# Minibinder design against a bacterial DUF86 domain-containing protein

The target was a bacterial DUF86 domain-containing protein.

Target sequence: MEADQLGRLRDILEAARLIARYVANTSENAFLGDTQKQDAVIRRLEIIGEATAHLNENTRREVPALPFRKMRGMRNIVAHEYANVNLKIVWEVATVHVPEVCAALEQFFARQEE

Starting binder sequence: PSAAEKLLFGIDLYLNILKGDGDEESDDEDDEEIVELVEELLSDLAKKGKLDKEIVDEVIELLRKYKVNEKYIERVKEKFQ

In silico complex, binder last:
């Protein structure tokens, strides 16, 4: 895997870990009332989606557990007016689908450090 | 934008994230998760007195556009129509 591709995967993992940290000790109701945390999560989803757009086919074959479709779709938060985004949907993506991304990349990088 | 417009935009966004731009393959677990969230969003709008037949019909059209399994779409229809 090329060095630029590994760097993009590390950026995605960092963003996914930050999302996990932001929501770990937060209830859904608290998240819905916390505009700073909302913005931080949305920004990290943008980063994941944008970095995913730069992953090549070889990278996708080397990390088959990574949910590329879902990750690419995360950039759509940037493509639409933020005021039109339902914060419950952002919460669902952050708590249900981002952990899948985090787990796949953590497993991948653990194998690289062997 | 109205509450209805925000809801429809949010559901369209969520479906796009899970189903993708050109990937129309259906995963039954994803479809069930999608419909569970959709039902919650519709229930929330109903509690505010802002749900009507036109909104439910538009949500159903979105679910069909993204090829959500019809068994889950029927569940939405039965619950909200």
């Amino acid at each position: 895997m090329e060095a630029d591709q590994l760097g993009r995967l590390r950026d995605i993992l960092e963003a996914a870990r930050l999302i996990a940290r932001y929501v770990a000790n937060t209830s859904e109701n608290a998240f819905l009332g916390d505009t700073q945390k909302q913005d931080a999560v949305i920004r990290r989803l943008e980063i994941i989606g944008e970095a995913t757009a730069h992953l090549n086919e070889n990278t996708r074959r080397e990390v088959p557990a990574l949910p590329f479709r879902k990750m690419r779709g995360m950039r759509n938060i940037v493509a639409h007016e933020y005021a039109n985004v339902n914060l419950k949907i952002v919460w669902e993506v952050a708590t249900v689908h981002v952990p899948e991304v985090c787990a796949a990349l953590e497993q991948f990088f653990a194998r690289q450090e062997e | 934008p109205s509450a209805a417009e925000k809801l429809l935009f949010g559901i369209d966004l969520y479906l796009n994230i899970l189903k993708g731009d050109g990937d129309e393959e259906s995963d039954d677990e994803d479809d069930e998760e999608i419909v569970e969230l959709v039902e919650e969003l519709l229930s929330d709008l109903a509690k505010k007195g802002k749900l009507d037949k036109e909104i439910v019909d538009e949500v159903i059209e979105l679910l069909r556009k993204y090829k959500v399994n019809e068994k889950y779409i029927e569940r939405v229809k039965e619950k909200f129509q």

All structures and outcomes were computed, and none was measured experimentally.

1. The first candidate changed Asp44 to Glu in the binder's helix 2, and predicted binding was essentially unchanged. Both acids formed a salt bridge with target Lys88, which suggested that either length could reach this flexible lysine. The starting design remained the running best.

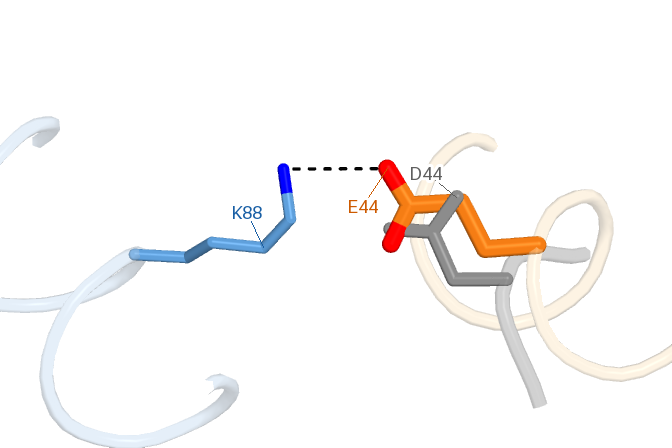
Asp44 to Glu beside target Lys88, with the old side chain in gray, the new one in orange and the target in blue. Here and below, any dashes link polar atoms that lie close in one sampled model; only those that persist from model to model count as bonds in the text.

2. Leu18 to Lys in helix 1, together with Asp23 to Thr in a loop, made predicted affinity fall sharply. Leu18 had rested against target Lys70 and His97 and hydrogen-bonded through the backbone to Arg69, while binder Asp23 had no consistent contact. The candidate could not be placed reliably on the target and was dropped. A positive charge near these basic residues may have been unfavorable, but neither replacement was tested alone.

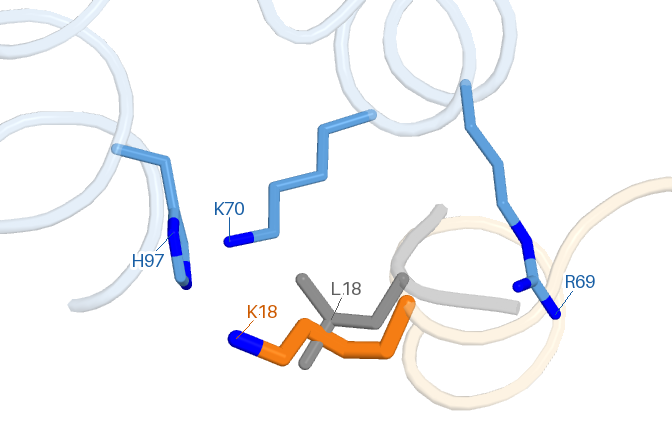
Leu18 to Lys, with target Arg69, Lys70 and His97.

3. With Phe9 to Gln in helix 1, predicted affinity increased, giving a new running best. The ring had touched target His80, Asn84 and Val85, whereas glutamine found no lasting partner. Elsewhere, binder Tyr14 gained a hydrogen bond to target Glu92, and binder Glu33 and Leu41 met target Val96 and Val85, respectively. Removing the bulky ring may have let both helices settle better.

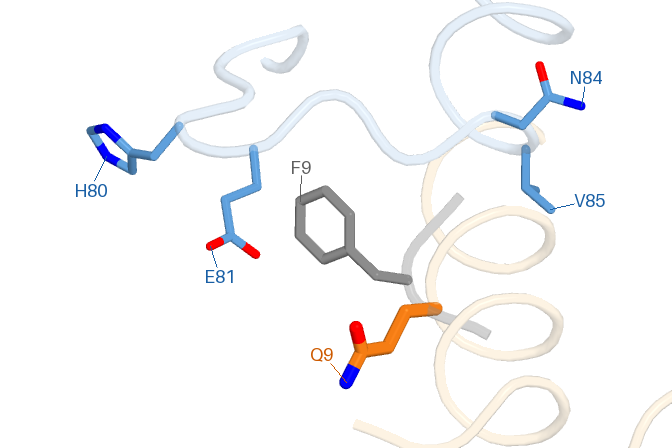
Phe9 to Gln, with target His80, Glu81, Asn84 and Val85.

4. Leu41 to Ala in helix 2 was predicted to be very damaging and was not kept. Leucine had packed against target Val85, which alanine hardly reached. Other contacts shifted, and the hydrogen bond from binder Tyr14 to target Glu92 disappeared. A methyl group was probably too small to fill this hydrophobic space.

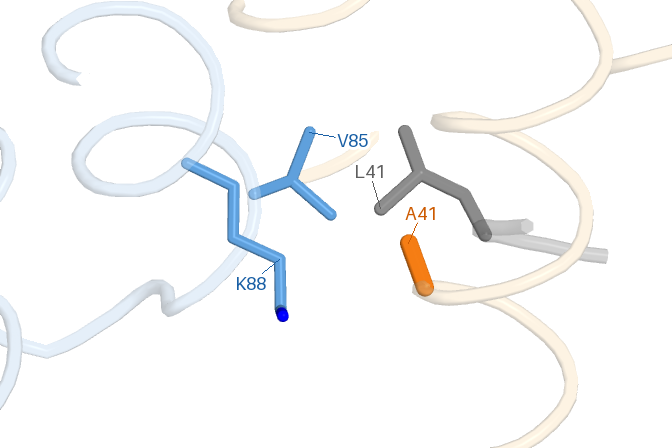
Leu41 to Ala, with target Val85 and Lys88.

5. The candidate carrying Leu18 to His was predicted to bind far more weakly, so leucine stayed. Leucine had lain against target Lys70 and His97, but histidine gave no dependable binding arrangement. A rigid, polar ring may have fitted this spot less well than an aliphatic side chain.

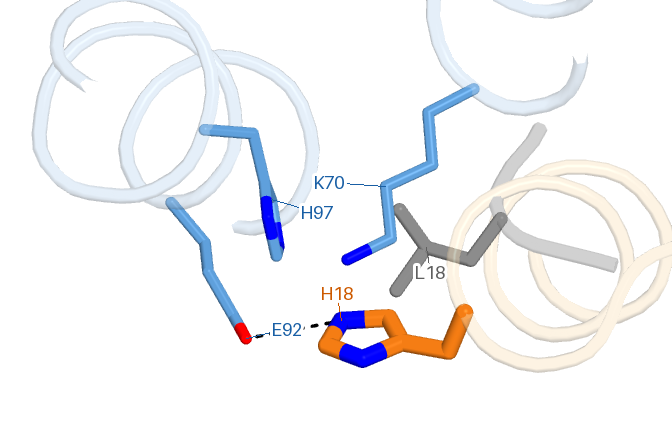
Leu18 to His, with target Lys70, Glu92 and His97.

6. Changing Tyr14 to Glu in helix 1 greatly reduced predicted binding, and the candidate was discarded. Tyrosine had covered target Ile89, Glu92 and Val93 and hydrogen-bonded to Glu92 and His97. With glutamate, the binder's position became uncertain. Likely causes were the loss of hydrophobic surface and a negative charge close to target Glu92.

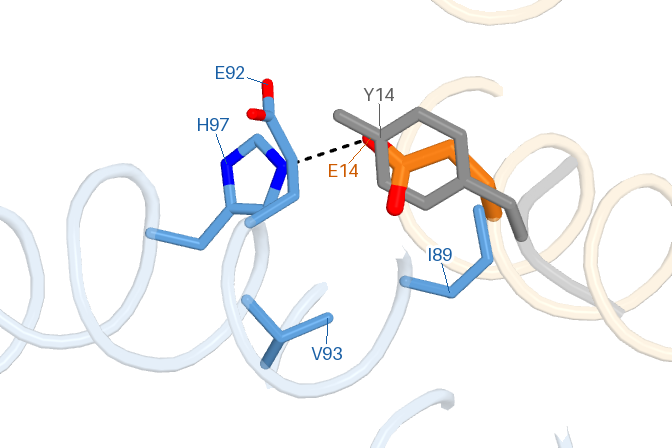
Tyr14 to Glu, with target Ile89, Glu92, Val93 and His97.

7. Tyr14 to Leu, paired with Glu54 to Lys in helix 3, was predicted to be tolerated but did not displace the running best. Of tyrosine's contacts, leucine kept only target Ile89, and binder position 54 had no regular partner before or after. This suggested that hydrophobic bulk at position 14 mattered more than the hydrogen bonds, although a contribution from Lys54 could not be excluded.

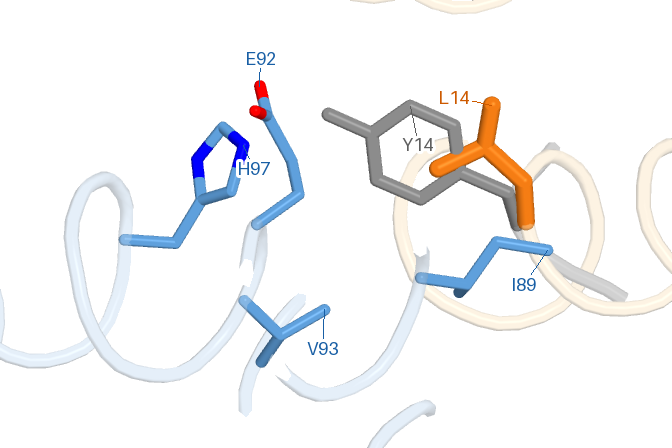
Tyr14 to Leu, with target Ile89, Glu92, Val93 and His97.

8. Predicted affinity fell steeply with Tyr14 to His, and tyrosine was retained. No trustworthy model of the complex emerged. An aromatic ring alone was apparently insufficient, perhaps because histidine was too polar to replace tyrosine against target Ile89 and Val93.

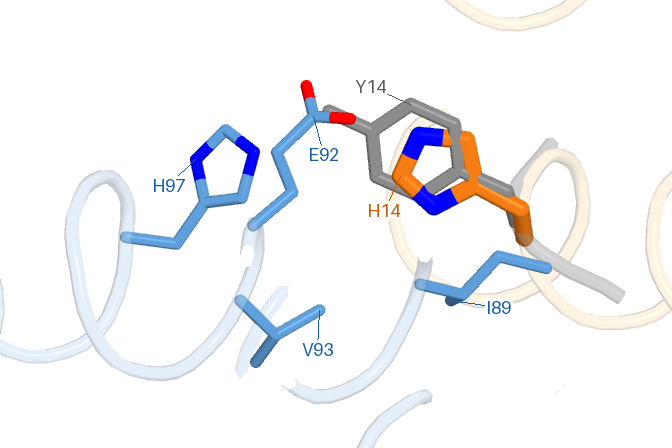
Tyr14 to His, with target Ile89, Glu92, Val93 and His97.

9. Ile17 to His in helix 1 brought a large decrease in predicted affinity and was set aside. Isoleucine had sat on target Gly73, Ile77 and Val93, while the histidine candidate had no well-defined placement. Burying polar ring nitrogens against this nonpolar patch was probably costly.

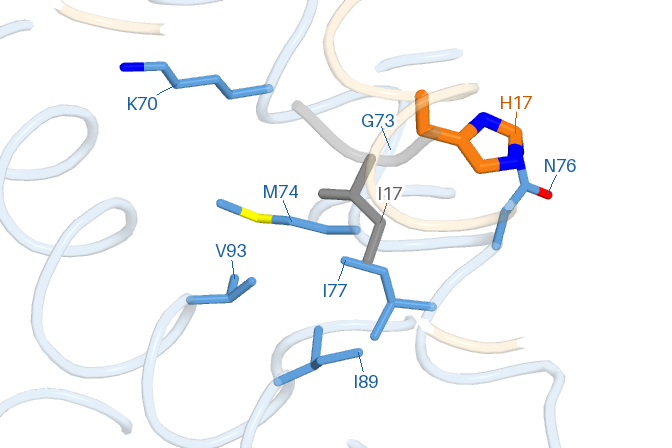
Ile17 to His, with target Lys70, Gly73, Met74, Asn76, Ile77, Ile89 and Val93.

10. Lys6 to Gln in helix 1 and Glu33 to His in helix 2 together improved predicted binding, and both entered the running best. Position 6 still touched target Ala83, and position 33 still touched target Val96. Histidine, however, removed a negative charge from beside target Glu92. Relief of that repulsion was a plausible explanation, though the two effects were not separated.

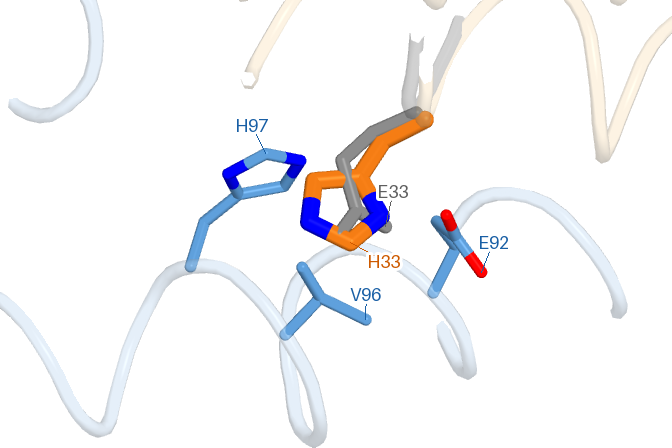
Glu33 to His, with target Glu92, Val96 and His97.

11. With Ile17 to Met, the binder was predicted to bind more tightly and became the running best. Isoleucine had contacted target Gly73 and Ile77. Methionine kept both and added Lys70, Met74, Val93 and His97. Its longer, flexible, nonpolar chain appeared to fill the site more fully, outweighing losses such as the hydrogen bond from binder Asn16 to target Asn76.

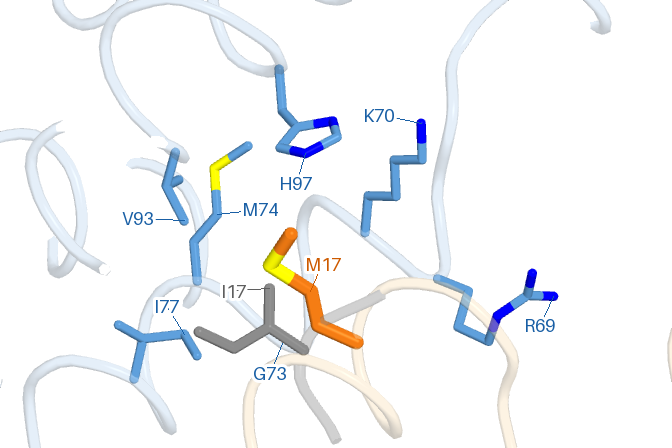
Ile17 to Met, with target Arg69, Lys70, Gly73, Met74, Ile77, Val93 and His97.

12. Asn16 to Gln in helix 1 left predicted binding about the same, and the running best stood. Both amides only grazed target Arg69, so the extra length seemed to offer nothing useful at this edge of the interface.

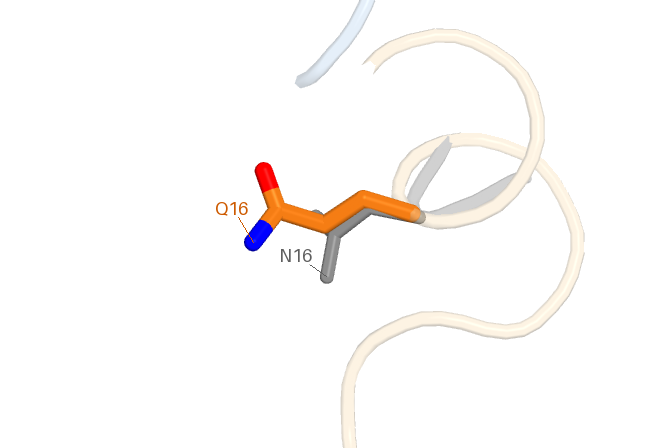
Asn16 to Gln, with no target residue near enough to be drawn.

13. A candidate combining Leu13 to Tyr and Met17 to Ser, both in helix 1, was predicted to bind much more weakly and was dropped. Leucine had touched target Asn76 and His80, but tyrosine touched only His80. Serine retained just Gly73 and Ile77 from methionine's broad patch on the target. The small polar side chain may have left that site underfilled, though the larger tyrosine could also have contributed.

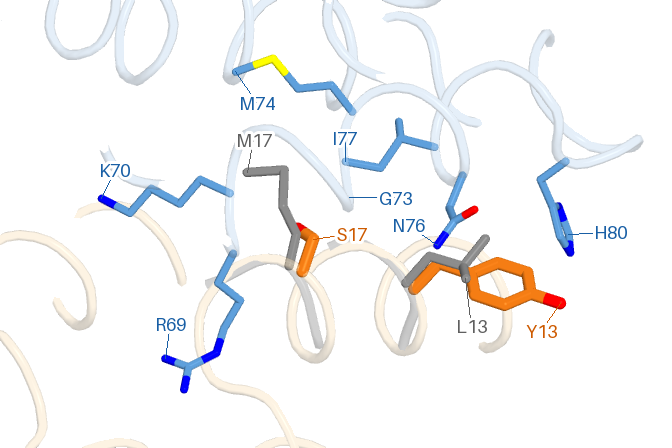
Met17 to Ser and Leu13 to Tyr, with target Lys70, Gly73, Met74, Asn76, Ile77 and His80.

14. Predicted affinity held roughly level with Asn16 to Glu, which was not carried forward. Like asparagine, glutamate merely brushed target Arg69. The opposite charges formed no salt bridge, which may explain the lack of benefit.

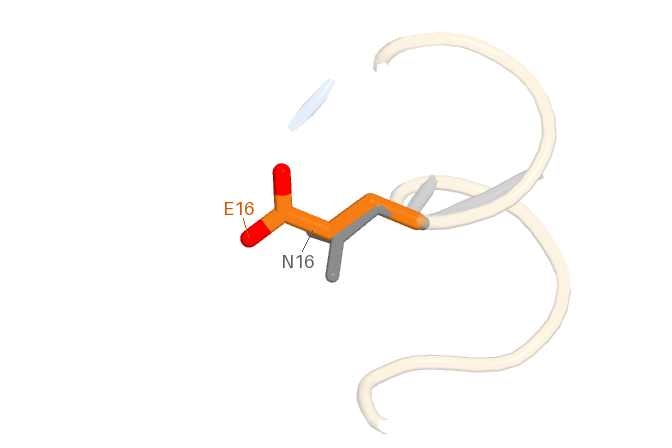
Asn16 to Glu, with no target residue close enough to appear.

15. Tyr14 to Lys was predicted to be severely damaging and was rejected. In the running best, tyrosine lay against target Ile77, Ile89, Glu92, Val93 and His97, with hydrogen bonds to Glu92 and His97. Lysine left the complex without a reliable arrangement. Any attraction to target Glu92 apparently could not pay for placing a charge among hydrophobic side chains.

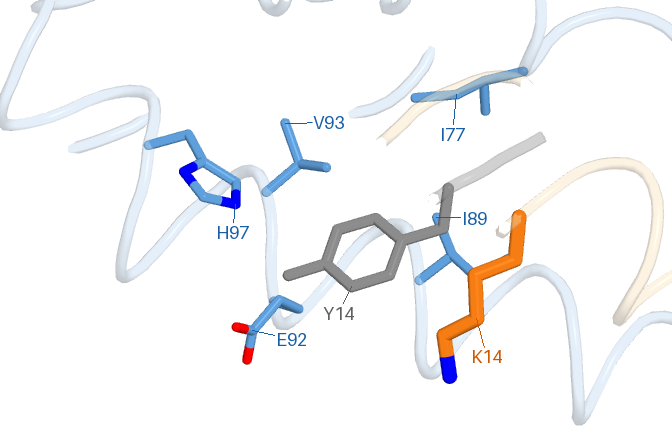
Tyr14 to Lys, with target Ile77, Ile89, Glu92, Val93 and His97.

16. Predicted affinity decreased with Tyr14 to Val, so tyrosine again stayed. Valine touched only target Ile89 and made neither hydrogen bond. Its nonpolar character may explain why it fared better than glutamate, histidine or lysine. Leucine had been tolerated with the same lone partner, possibly because it was larger, although it was tested in a different background.

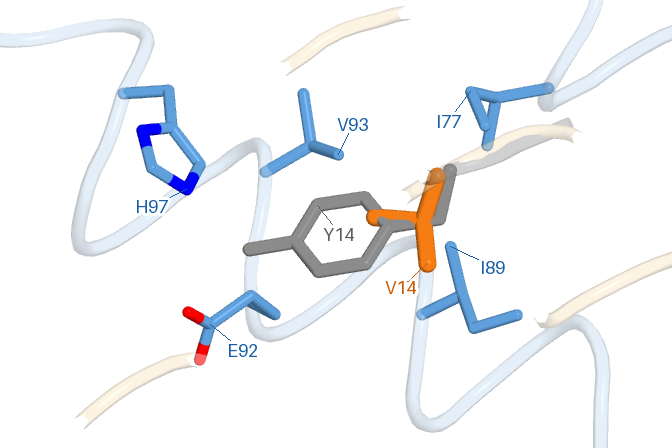
Tyr14 to Val, with target Ile77, Ile89, Glu92, Val93 and His97.

17. Leu18 to Val in helix 1 came with Glu40 to Ser in helix 2, and predicted affinity rose, making this candidate the running best. Valine kept the contact with target His97 but gave up Lys70 and the backbone bond to Arg69. Serine removed a negative charge near target Glu28 and hydrogen-bonded to target Lys88. Binder His33 also gained a hydrogen bond to target Glu92 and packing against Glu92 and Val96. Better polar pairing may have helped, but neither replacement could be credited alone.

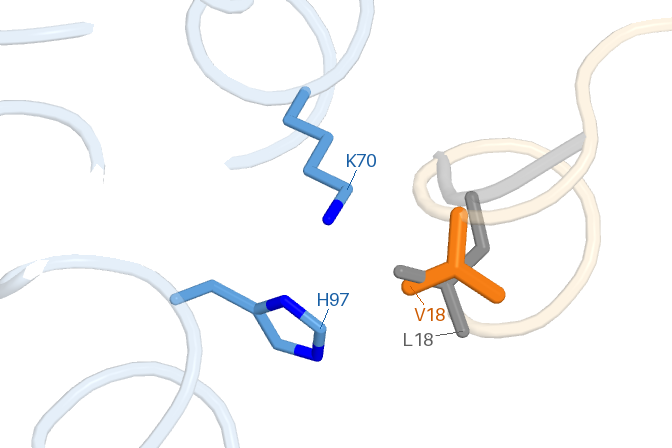
Leu18 to Val, with target Lys70 and His97.

18. Lys19 to Ile in helix 1 plus Leu37 to Glu in helix 2 strongly reduced predicted binding, and neither was kept. Lysine had scarcely reached target Arg69, whereas isoleucine made a backbone hydrogen bond to it. Leucine had packed against target Lys88 and Glu92, and glutamate retained only Glu92, setting two acids side by side. That repulsion seemed the likelier cause, although it was not isolated.

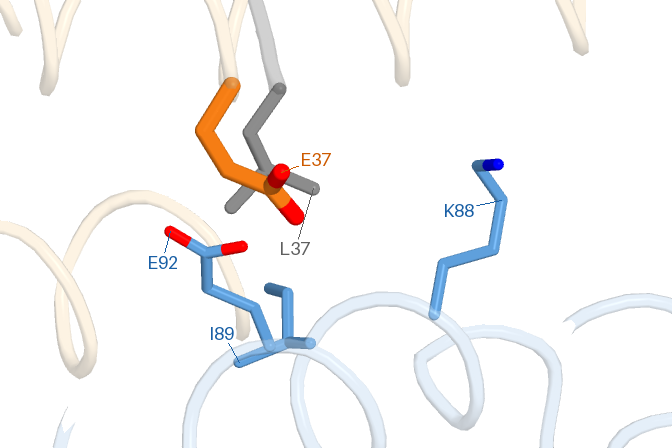
Leu37 to Glu, with target Lys88, Ile89 and Glu92.

19. After Glu36 to Arg in helix 2, predicted binding was about unchanged, and the running best remained. Neither side chain engaged the target consistently, which probably explained why reversing the charge mattered little, even though some contacts shifted elsewhere.

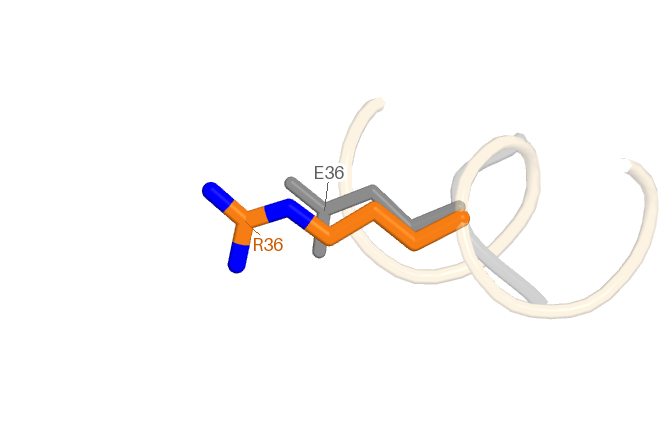
Glu36 to Arg, with no target residue within drawing range.

The best design overall was candidate 17, which was predicted to bind far more tightly than the starting binder and had a confidently modelled interface. It carried Lys6 to Gln, Phe9 to Gln, Ile17 to Met, Leu18 to Val, Glu33 to His and Glu40 to Ser.

Final binder sequence: PSAAEQLLQGIDLYLNMVKGDGDEESDDEDDEHIVELVESLLSDLAKKGKLDKEIVDEVIELLRKYKVNEKYIERVKEKFQ

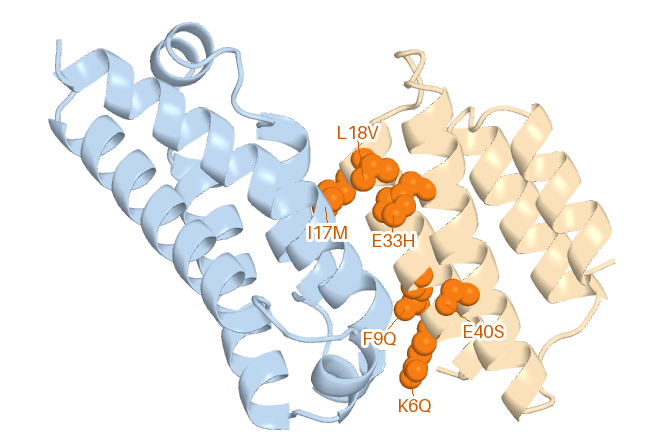
The final complex, with the target in pale blue, the binder in pale orange and the side chains that differ from the start as orange spheres.

For this target, the predictions favored a hydrophobic center on binder helix 1, formed by positions 14, 17 and 18. Position 14 suited a large, mostly nonpolar side chain over target Ile89: tyrosine also hydrogen-bonded to target Glu92 and His97, and leucine was tolerated in a paired change. Position 17 did best with methionine reaching across target Gly73, Met74 and Val93. Position 18 suited leucine or valine against target His97. Toward the edge, binder Gln6 and Leu13 supplied further contacts, position 9 did better with glutamine than phenylalanine, and position 16 accepted both replacements tried.

On binder helix 2, the predictions favored keeping leucine at positions 37 and 41. The best design also had histidine at 33 facing target Glu92, and both serine at 40 and an acid at 44 facing target Lys88. The predictions argued against charged side chains or histidine in the hydrophobic center, and against shrinking position 14 to valine or position 41 to alanine. On evidence from paired replacements only, they also disfavored serine at 17 with tyrosine at 13, and acids at 33 or 37 beside target Glu92.